Side-chain preferences of a minibinder against a bacterial 4-hydroxybenzoate synthetase

A phenylalanine on a strand of the target, a bacterial 4-hydroxybenzoate synthetase, marked the site examined here. Its aromatic ring lay among acidic residues and just ahead of a proline-rich stretch, so that greasy and charged surfaces sat side by side. The binder was a helical miniprotein of 63 residues. Every structure and effect described here was computed, and no binding was measured.

Target sequence: MTIQPGSLQLPDSKHDYHVLGELILEELSPLQRILLVADGTLTKLLEISLDERIQIVKLLEDVFPAPSPIEVLELDAGQEIIERKILLQGKLSGRNWLYADSIIVLNRLEKNFQDKLLNSHEPIGKLWIAHKTETYKEIITARREPAHDLGVHFQIGPQKILLSRTYRVFCQRVPIMMITEKFPEQYFKSDLR

Starting binder sequence: MLTEREERLLRRMEVFVRYYREKKGLKSFDEYVRYFSAQPHSARAYSNFMLGLRLYFKYFAKQ

Computed backbone of the complex, before any changes:
Amino acid sequence: MTIQPGSLQLPDSKHDYHVLGELILEELSPLQRILLVADGTLTKLLEISLDERIQIVKLLEDVFPAPSPIEVLELDAGQEIIERKILLQGKLSGRNWLYADSIIVLNRLEKNFQDKLLNSHEPIGKLWIAHKTETYKEIITARREPAHDLGVHFQIGPQKILLSRTYRVFCQRVPIMMITEKFPEQYFKSDLR
Amino acid sequence: MLTEREERLLRRMEVFVRYYREKKGLKSFDEYVRYFSAQPHSARAYSNFMLGLRLYFKYFAKQ
């Protein structure tokens, strides 16, 4: 995408930067910006953008008392959480497009949803969408970071850079979930196709 | 030799023990069990907690 030069410089005008956390959005492609600021499901966005169905690969789903407080979630130590790590993968290509790491506060979910989550093998995102719960999402941070061990999932070296965002999800003004999503900075750059 | 799951649980337990030692003065295995068991937990959370705590006291508590 070509950045529009519509912010013409006048002798006394100031330039504005659009910043998301530590990222300067003008340095990112249009699709990268959309993925990092989107308030909708990334699965659908990826399917439309890539013209390929996306499946979820579960790397980890664990239930454990929070080892320490999590201030972002207003959560005391010892309260029960689900830690979930997934990949969004192209069904046809087998390519891993995005990694997601979620911390979910189990007892803040509706009781029947808790039961489905504990007794179901379905990914939580699928269950969540089916219930059509009103949610509010708040971005906490976004940054570049080294891939480290995640590089293996994207077939890149551990020093290669991922774009990362972390946001929390509210239901009825209570934080219920914190999600971190990451993808290689080389992804989604070439064009709008 | 620890599995990946056991290593993960052990690391989480290190954090938990440090936090509650500082905040509540808990020291022994039995004190941590009693404190955790005073509140209801799912069977999965309880099983993971107990495995992690047992591993912690095996490898990091000095005799």

In the starting model, the binder's first helix ran past that phenylalanine, F64, and on toward the target's P67, P69 and A77. The second helix touched the target's P65, the following loop met its E80, and the third helix lay against V63, F64, P65 and E80. Throughout, residues numbered 60 or above belong to the target and the rest to the binder. Each variant was made from, and compared with, the best design so far.

1. The first variant carried R12Y, and the predicted verdict was stabilizing for binding. In the first helix, R12 had packed against the target's D62, F64 and P67 and formed salt bridges with D62 and E83. Tyrosine gave up the salt bridges but stayed against F64 and hydrogen-bonded to E83. An aromatic ring with a polar tip may suit this boundary between greasy and acidic surfaces better than a flexible cation. R12Y was carried forward.

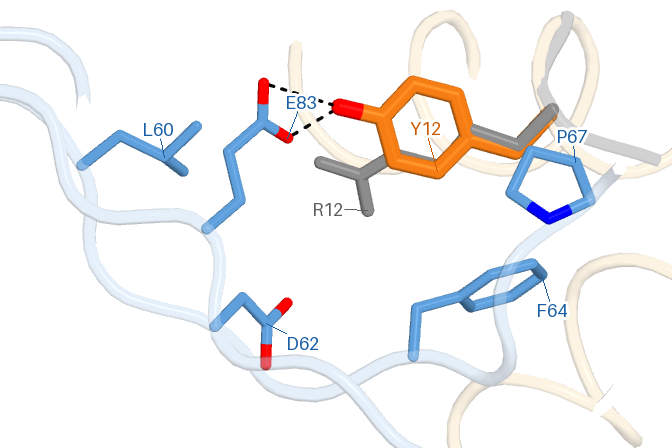
R12Y beside the target's D62, F64, P67 and E83, with the old side chain in gray, the new one in orange and target residues in blue. These views use one predicted model apiece and draw its polar contacts as dashes; the text goes by what most predictions agree on, which may be fewer bonds.

2. Binding after R44F was predicted to be reduced. R44, in the third helix, had rested against the target's V63, whereas the phenylalanine variant could not be placed reliably on the target. With the target's D62 nearby, the loss of a positive charge may have mattered. R44 was retained.

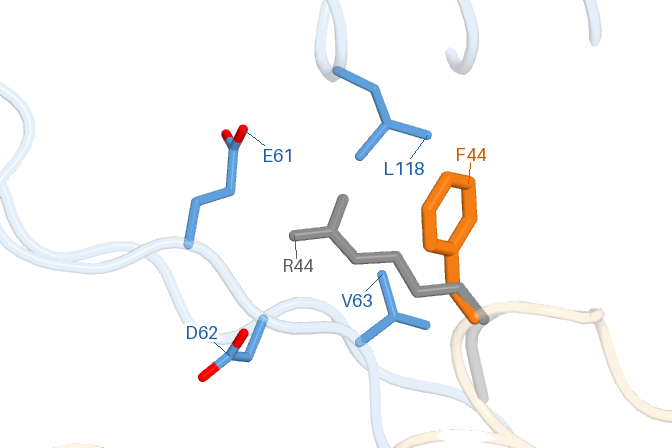
R44F near the target's E61, D62, V63 and L118.

3. For N48H, the computed result was that binding deteriorated. N48, also in the third helix, had hydrogen-bonded to the target's D62 and the backbone of V63 while touching F64. No dependable binding arrangement emerged with histidine, whose larger ring probably could not reproduce the amide's hydrogen-bond geometry. The substitution was discarded.

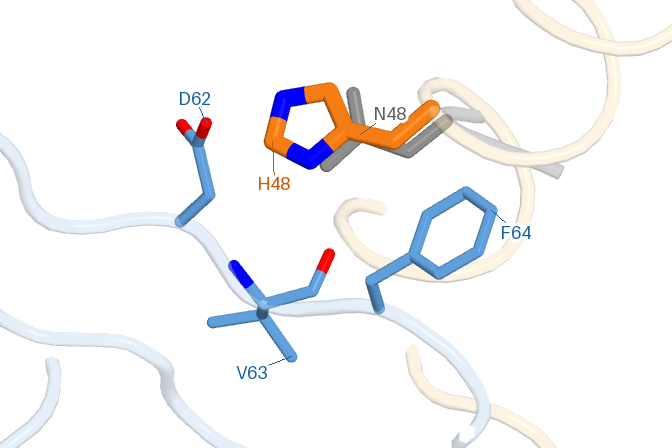
N48H with the target's D62, V63 and F64.

4. On the prediction, F36L would make binding about the same. Leucine in the second helix lay against the target's P65, as phenylalanine had. Elsewhere, Y12 gained packing with E83, and the binder's H41 met P65 and hydrogen-bonded to the backbone of G78. A hydrophobic side chain seemed sufficient here, but the added contacts brought no clear benefit and F36 stayed.

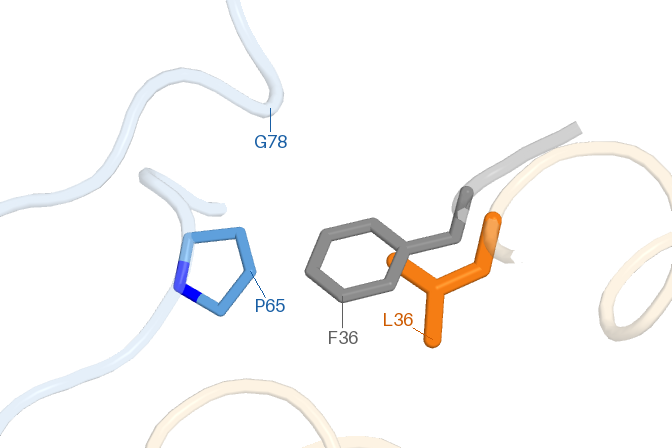
F36L beside the target's P65 and G78.

5. The next variant carried Y19L, and the modelled verdict was destabilizing for binding. From the first helix, Y19 had covered the target's loop residues P69 and A77. The leucine variant had no well-defined position on the target. Proline rings sit well against aromatic faces, and a shorter, branched side chain may have been a poor substitute. Y19 was kept.

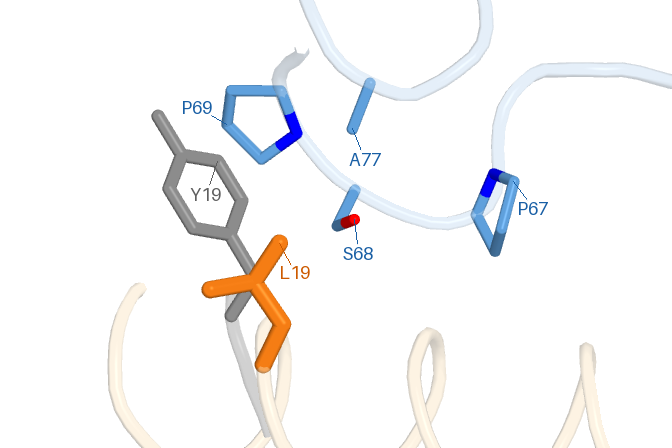
Y19L near the target's P67, S68, P69 and A77.

6. Binding after R44Y was again reduced in the prediction. Arginine's contact with the target's V63 gave way to an uncertain placement of the binder. Adding a hydroxyl to the ring thus did not rescue the position, consistent with a preference for a flexible, positive side chain. The variant was set aside.

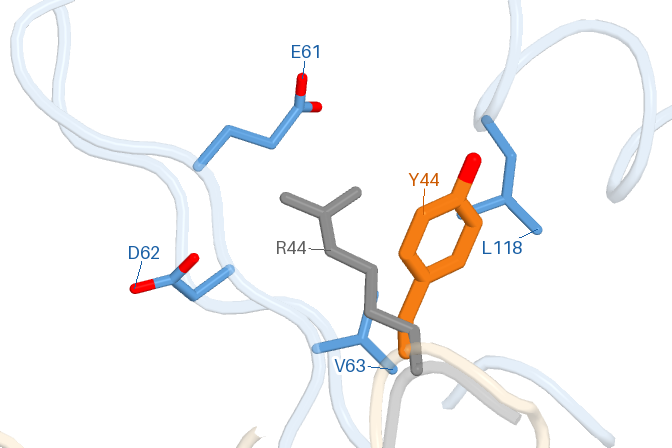
R44Y near the target's E61, D62, V63 and L118.

7. For S42W, the computed result was that binding deteriorated sharply. S42, in the loop before the third helix, had hydrogen-bonded to the target's E80 through both its backbone and its hydroxyl. With tryptophan, no reliable complex was obtained. The bulky indole removed the hydroxyl and probably crowded this close approach to the carboxylate. Serine was retained.

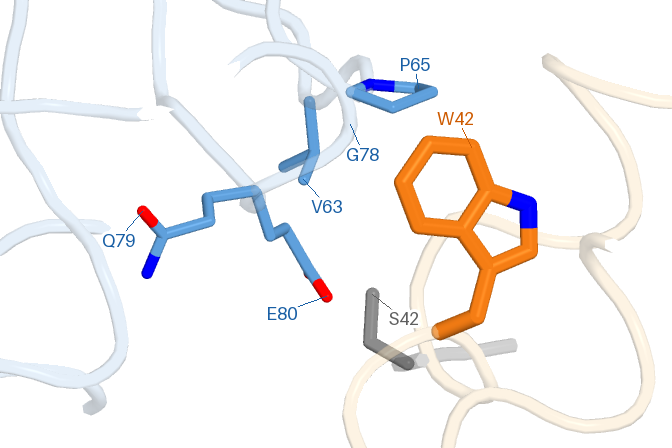
S42W, with the variant laid onto the earlier design's pose, near the target's V63, P65, G78, Q79 and E80.

8. On the prediction, F16W would make binding weaker. F16, in the first helix, had lain against the target's P67, but the tryptophan variant found no convincing seat. Since both residues are aromatic, the size or shape of the fused rings was the likelier difficulty. F16 stayed.

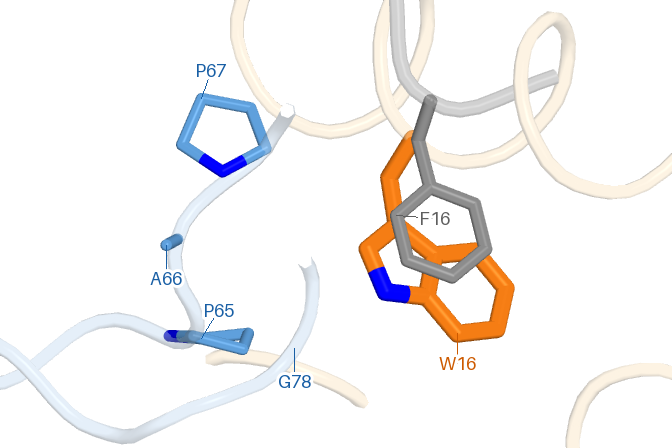
F16W beside the target's P65, A66, P67 and G78.

9. With L9M, the predicted verdict was roughly neutral for binding. Methionine in the first helix preserved leucine's contact with the target's F64, and Y12 additionally reached P67. The phenyl ring appeared to accept either hydrophobic neighbour, and L9 remained in the best design so far.

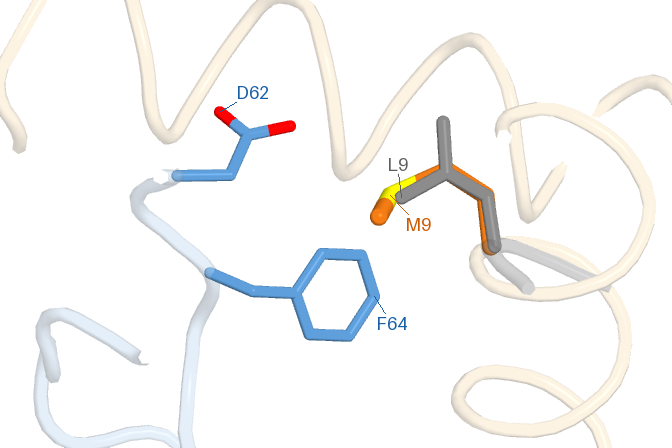
L9M beside the target's D62 and F64.

10. Binding after R44D was predicted to be reduced. The variant could not be positioned with confidence. Aspartate offered little to replace arginine's packing on the target's V63 and would bring a negative charge near D62. As with the aromatic replacements, a long, positive side chain had been lost, which may be the common cause. R44 was kept.

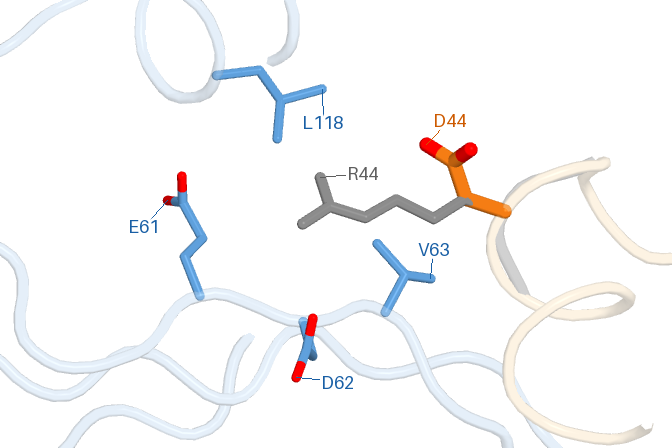
R44D near the target's E61, D62, V63 and L118.

11. For V15Y, the computed result was that binding deteriorated severely. V15 had touched the target's P67 from the first helix, and the tyrosine variant lacked a trustworthy binding arrangement. A large, rigid ring may not have fitted beside this proline, which F16 already contacted. The substitution was dropped.

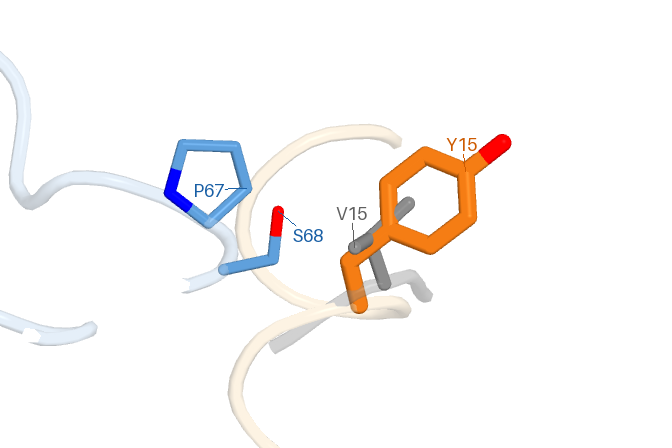
V15Y beside the target's P67 and S68.

12. On the prediction, A45F would make binding much weaker. A45, in the third helix, had packed against the target's E80, whereas phenylalanine left the binder's placement unresolved. One possibility was that a wholly nonpolar ring covered polar groups on the target without offering them a hydrogen bond. Alanine stayed.

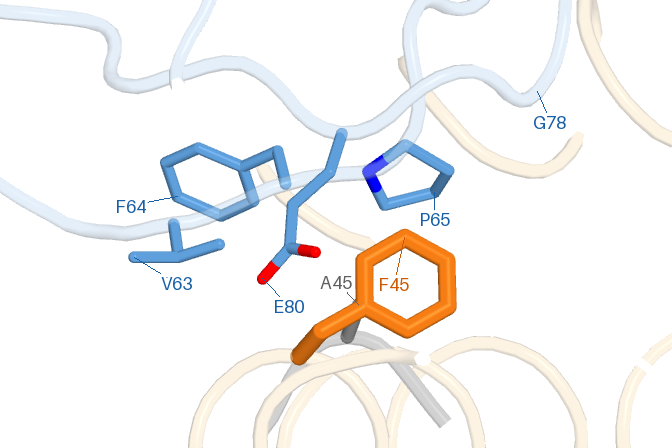
A45F among the target's V63, F64, P65, G78 and E80.

13. With A45D, the modelled verdict was strongly destabilizing for binding. Again no dependable complex formed. Where alanine had presented a methyl group to the target's E80, aspartate would present a like charge, making repulsion a plausible explanation. The variant was not pursued.

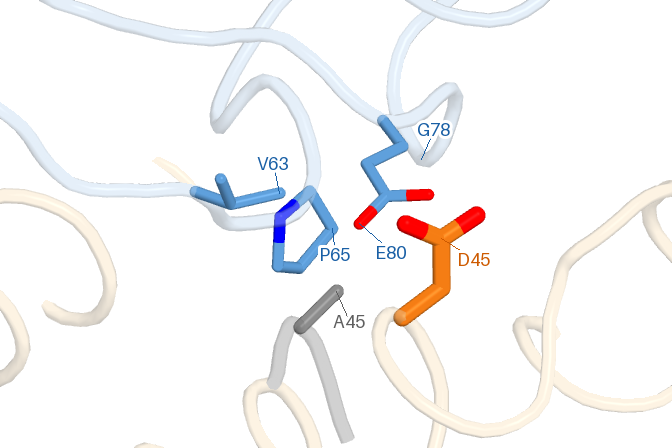
A45D among the target's V63, P65, G78 and E80.

14. Binding after A45Y was predicted to be improved. Tyrosine kept alanine's contact with the target's E80, extended over F64 and P65, and hydrogen-bonded to the backbone of G78. Elsewhere, Y12 gained packing on P67 and E83, and F16 gained a backbone-to-backbone hydrogen bond with P67. R8 lost its salt bridge to D62, while F36 and F49 lost contact with P65. The contrast with phenylalanine pointed to the hydroxyl, which presumably let the ring occupy this space while satisfying the target's backbone. A45Y was carried forward.

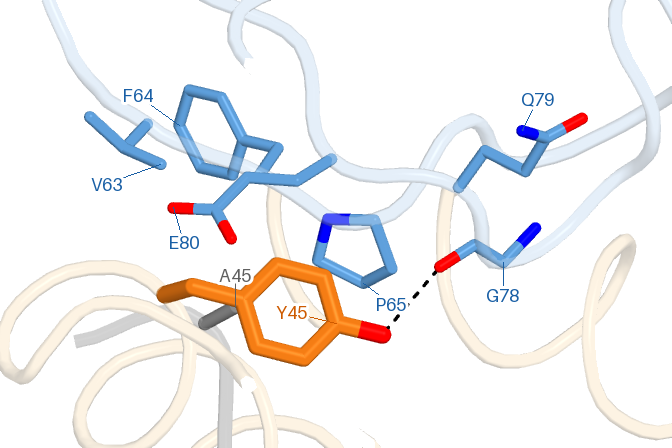
A45Y among the target's V63, F64, P65, G78, Q79 and E80.

15. For R54K, the computed result was that binding held about steady. Neither arginine nor lysine at this third-helix position made a persistent contact with the target. A charge-conserving exchange away from the interface would be expected to matter little, and R54 was left in place.

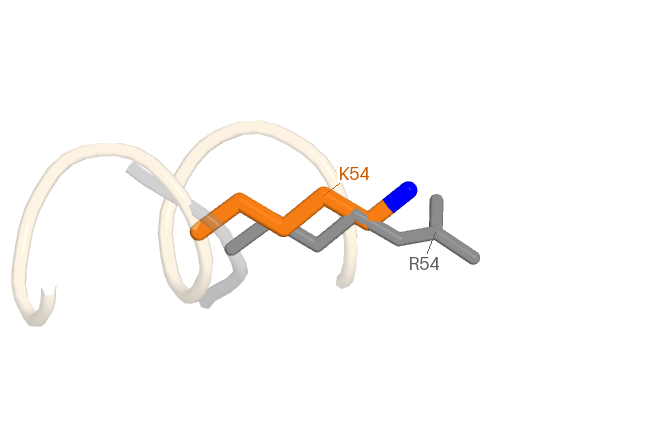
R54K, with no target residue close enough to be drawn.

16. On the prediction, M13A would make binding stronger. M13, in the first helix, had touched the target's F64 in the starting design but by now made no consistent contact, and neither did alanine. Elsewhere, R8 gained packing on F64, F36 on G78 and H41 on E80, while Y12 lost packing on E83 and F16 on A77 and G78. The smaller side chain may have let the helices settle differently, although the contacts did not establish a cause. M13A was carried forward.

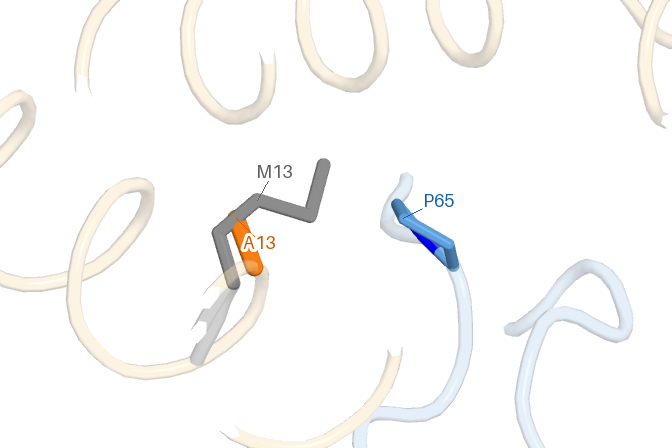
M13A near the target's P65.

17. With V15E, the predicted verdict was stabilizing for binding. Glutamate lay against the target's P67, as valine had, and Y19 lost its packing on D76. These contacts did not explain the gain. Glutamate favors helices more than valine and, unlike the tyrosine tried earlier, is slender and flexible, so it may have touched the proline while turning its charge toward solvent. V15E was carried forward.

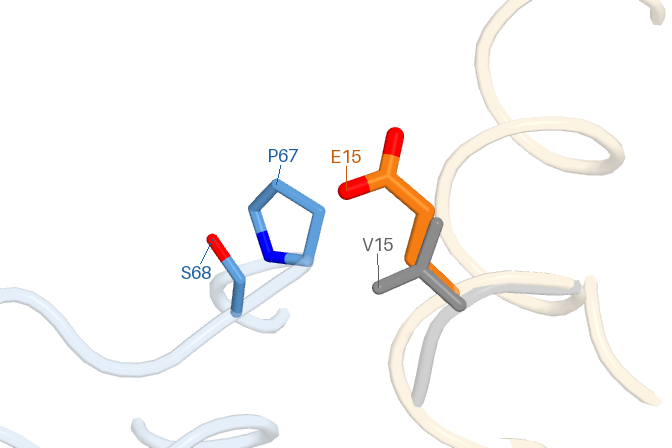
V15E beside the target's P67 and S68.

18. Binding after S42G was predicted to be reduced. Serine's backbone and side-chain hydrogen bonds to the target's E80 gave way to only a glancing contact, and H41 also lost its packing there. Glycine lacks the hydroxyl and may have loosened the loop. Together with the tryptophan result, this suggested that a small hydrogen-bond donor was needed. S42 was retained.

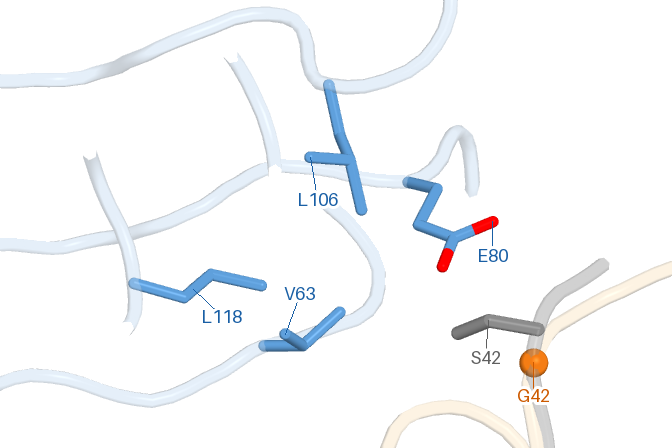
S42G near the target's V63, E80, L106 and L118.

The best design overall combined R12Y, M13A, V15E and A45Y. It was predicted to bind far better than the starting design, and its interface was modelled with confidence.

Final binder sequence: MLTEREERLLRYAEEFVRYYREKKGLKSFDEYVRYFSAQPHSARYYSNFMLGLRLYFKYFAKQ

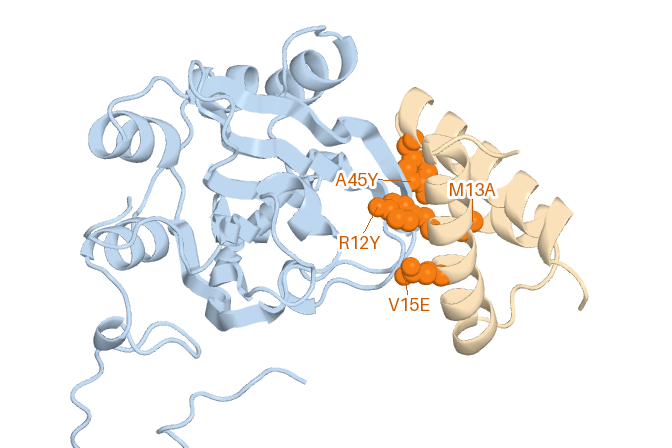
The whole final complex, with the target in pale blue, the binder in pale orange and the side chains that differ from the start as orange spheres.

The predictions favored a binder that covered the target's F64 and neighbouring prolines while hydrogen-bonding to the polar groups around them. Tyrosine did both at binder positions 12 and 45, reaching the target's E83 and the backbone of G78, respectively. The proline-rich stretch favored phenylalanine at 16 and tyrosine at 19, while positions 9 and 36 tolerated the alternative hydrophobic residues tried. The target's acidic groups were best met by serine at 42, against E80, and by arginine at 44 and asparagine at 48, which in the final model made a salt bridge and a hydrogen bond, respectively, with D62. Alanine at 13 and glutamate at 15 were also preferred, for less certain reasons.

The predictions argued against larger rings at 15, 16, 42 and 48, leucine at 19, glycine at 42, and aromatic or acidic replacements at 44. At 45, they disfavored both an acid facing the target's E80 and a phenyl ring without the hydroxyl that could reach the target's backbone.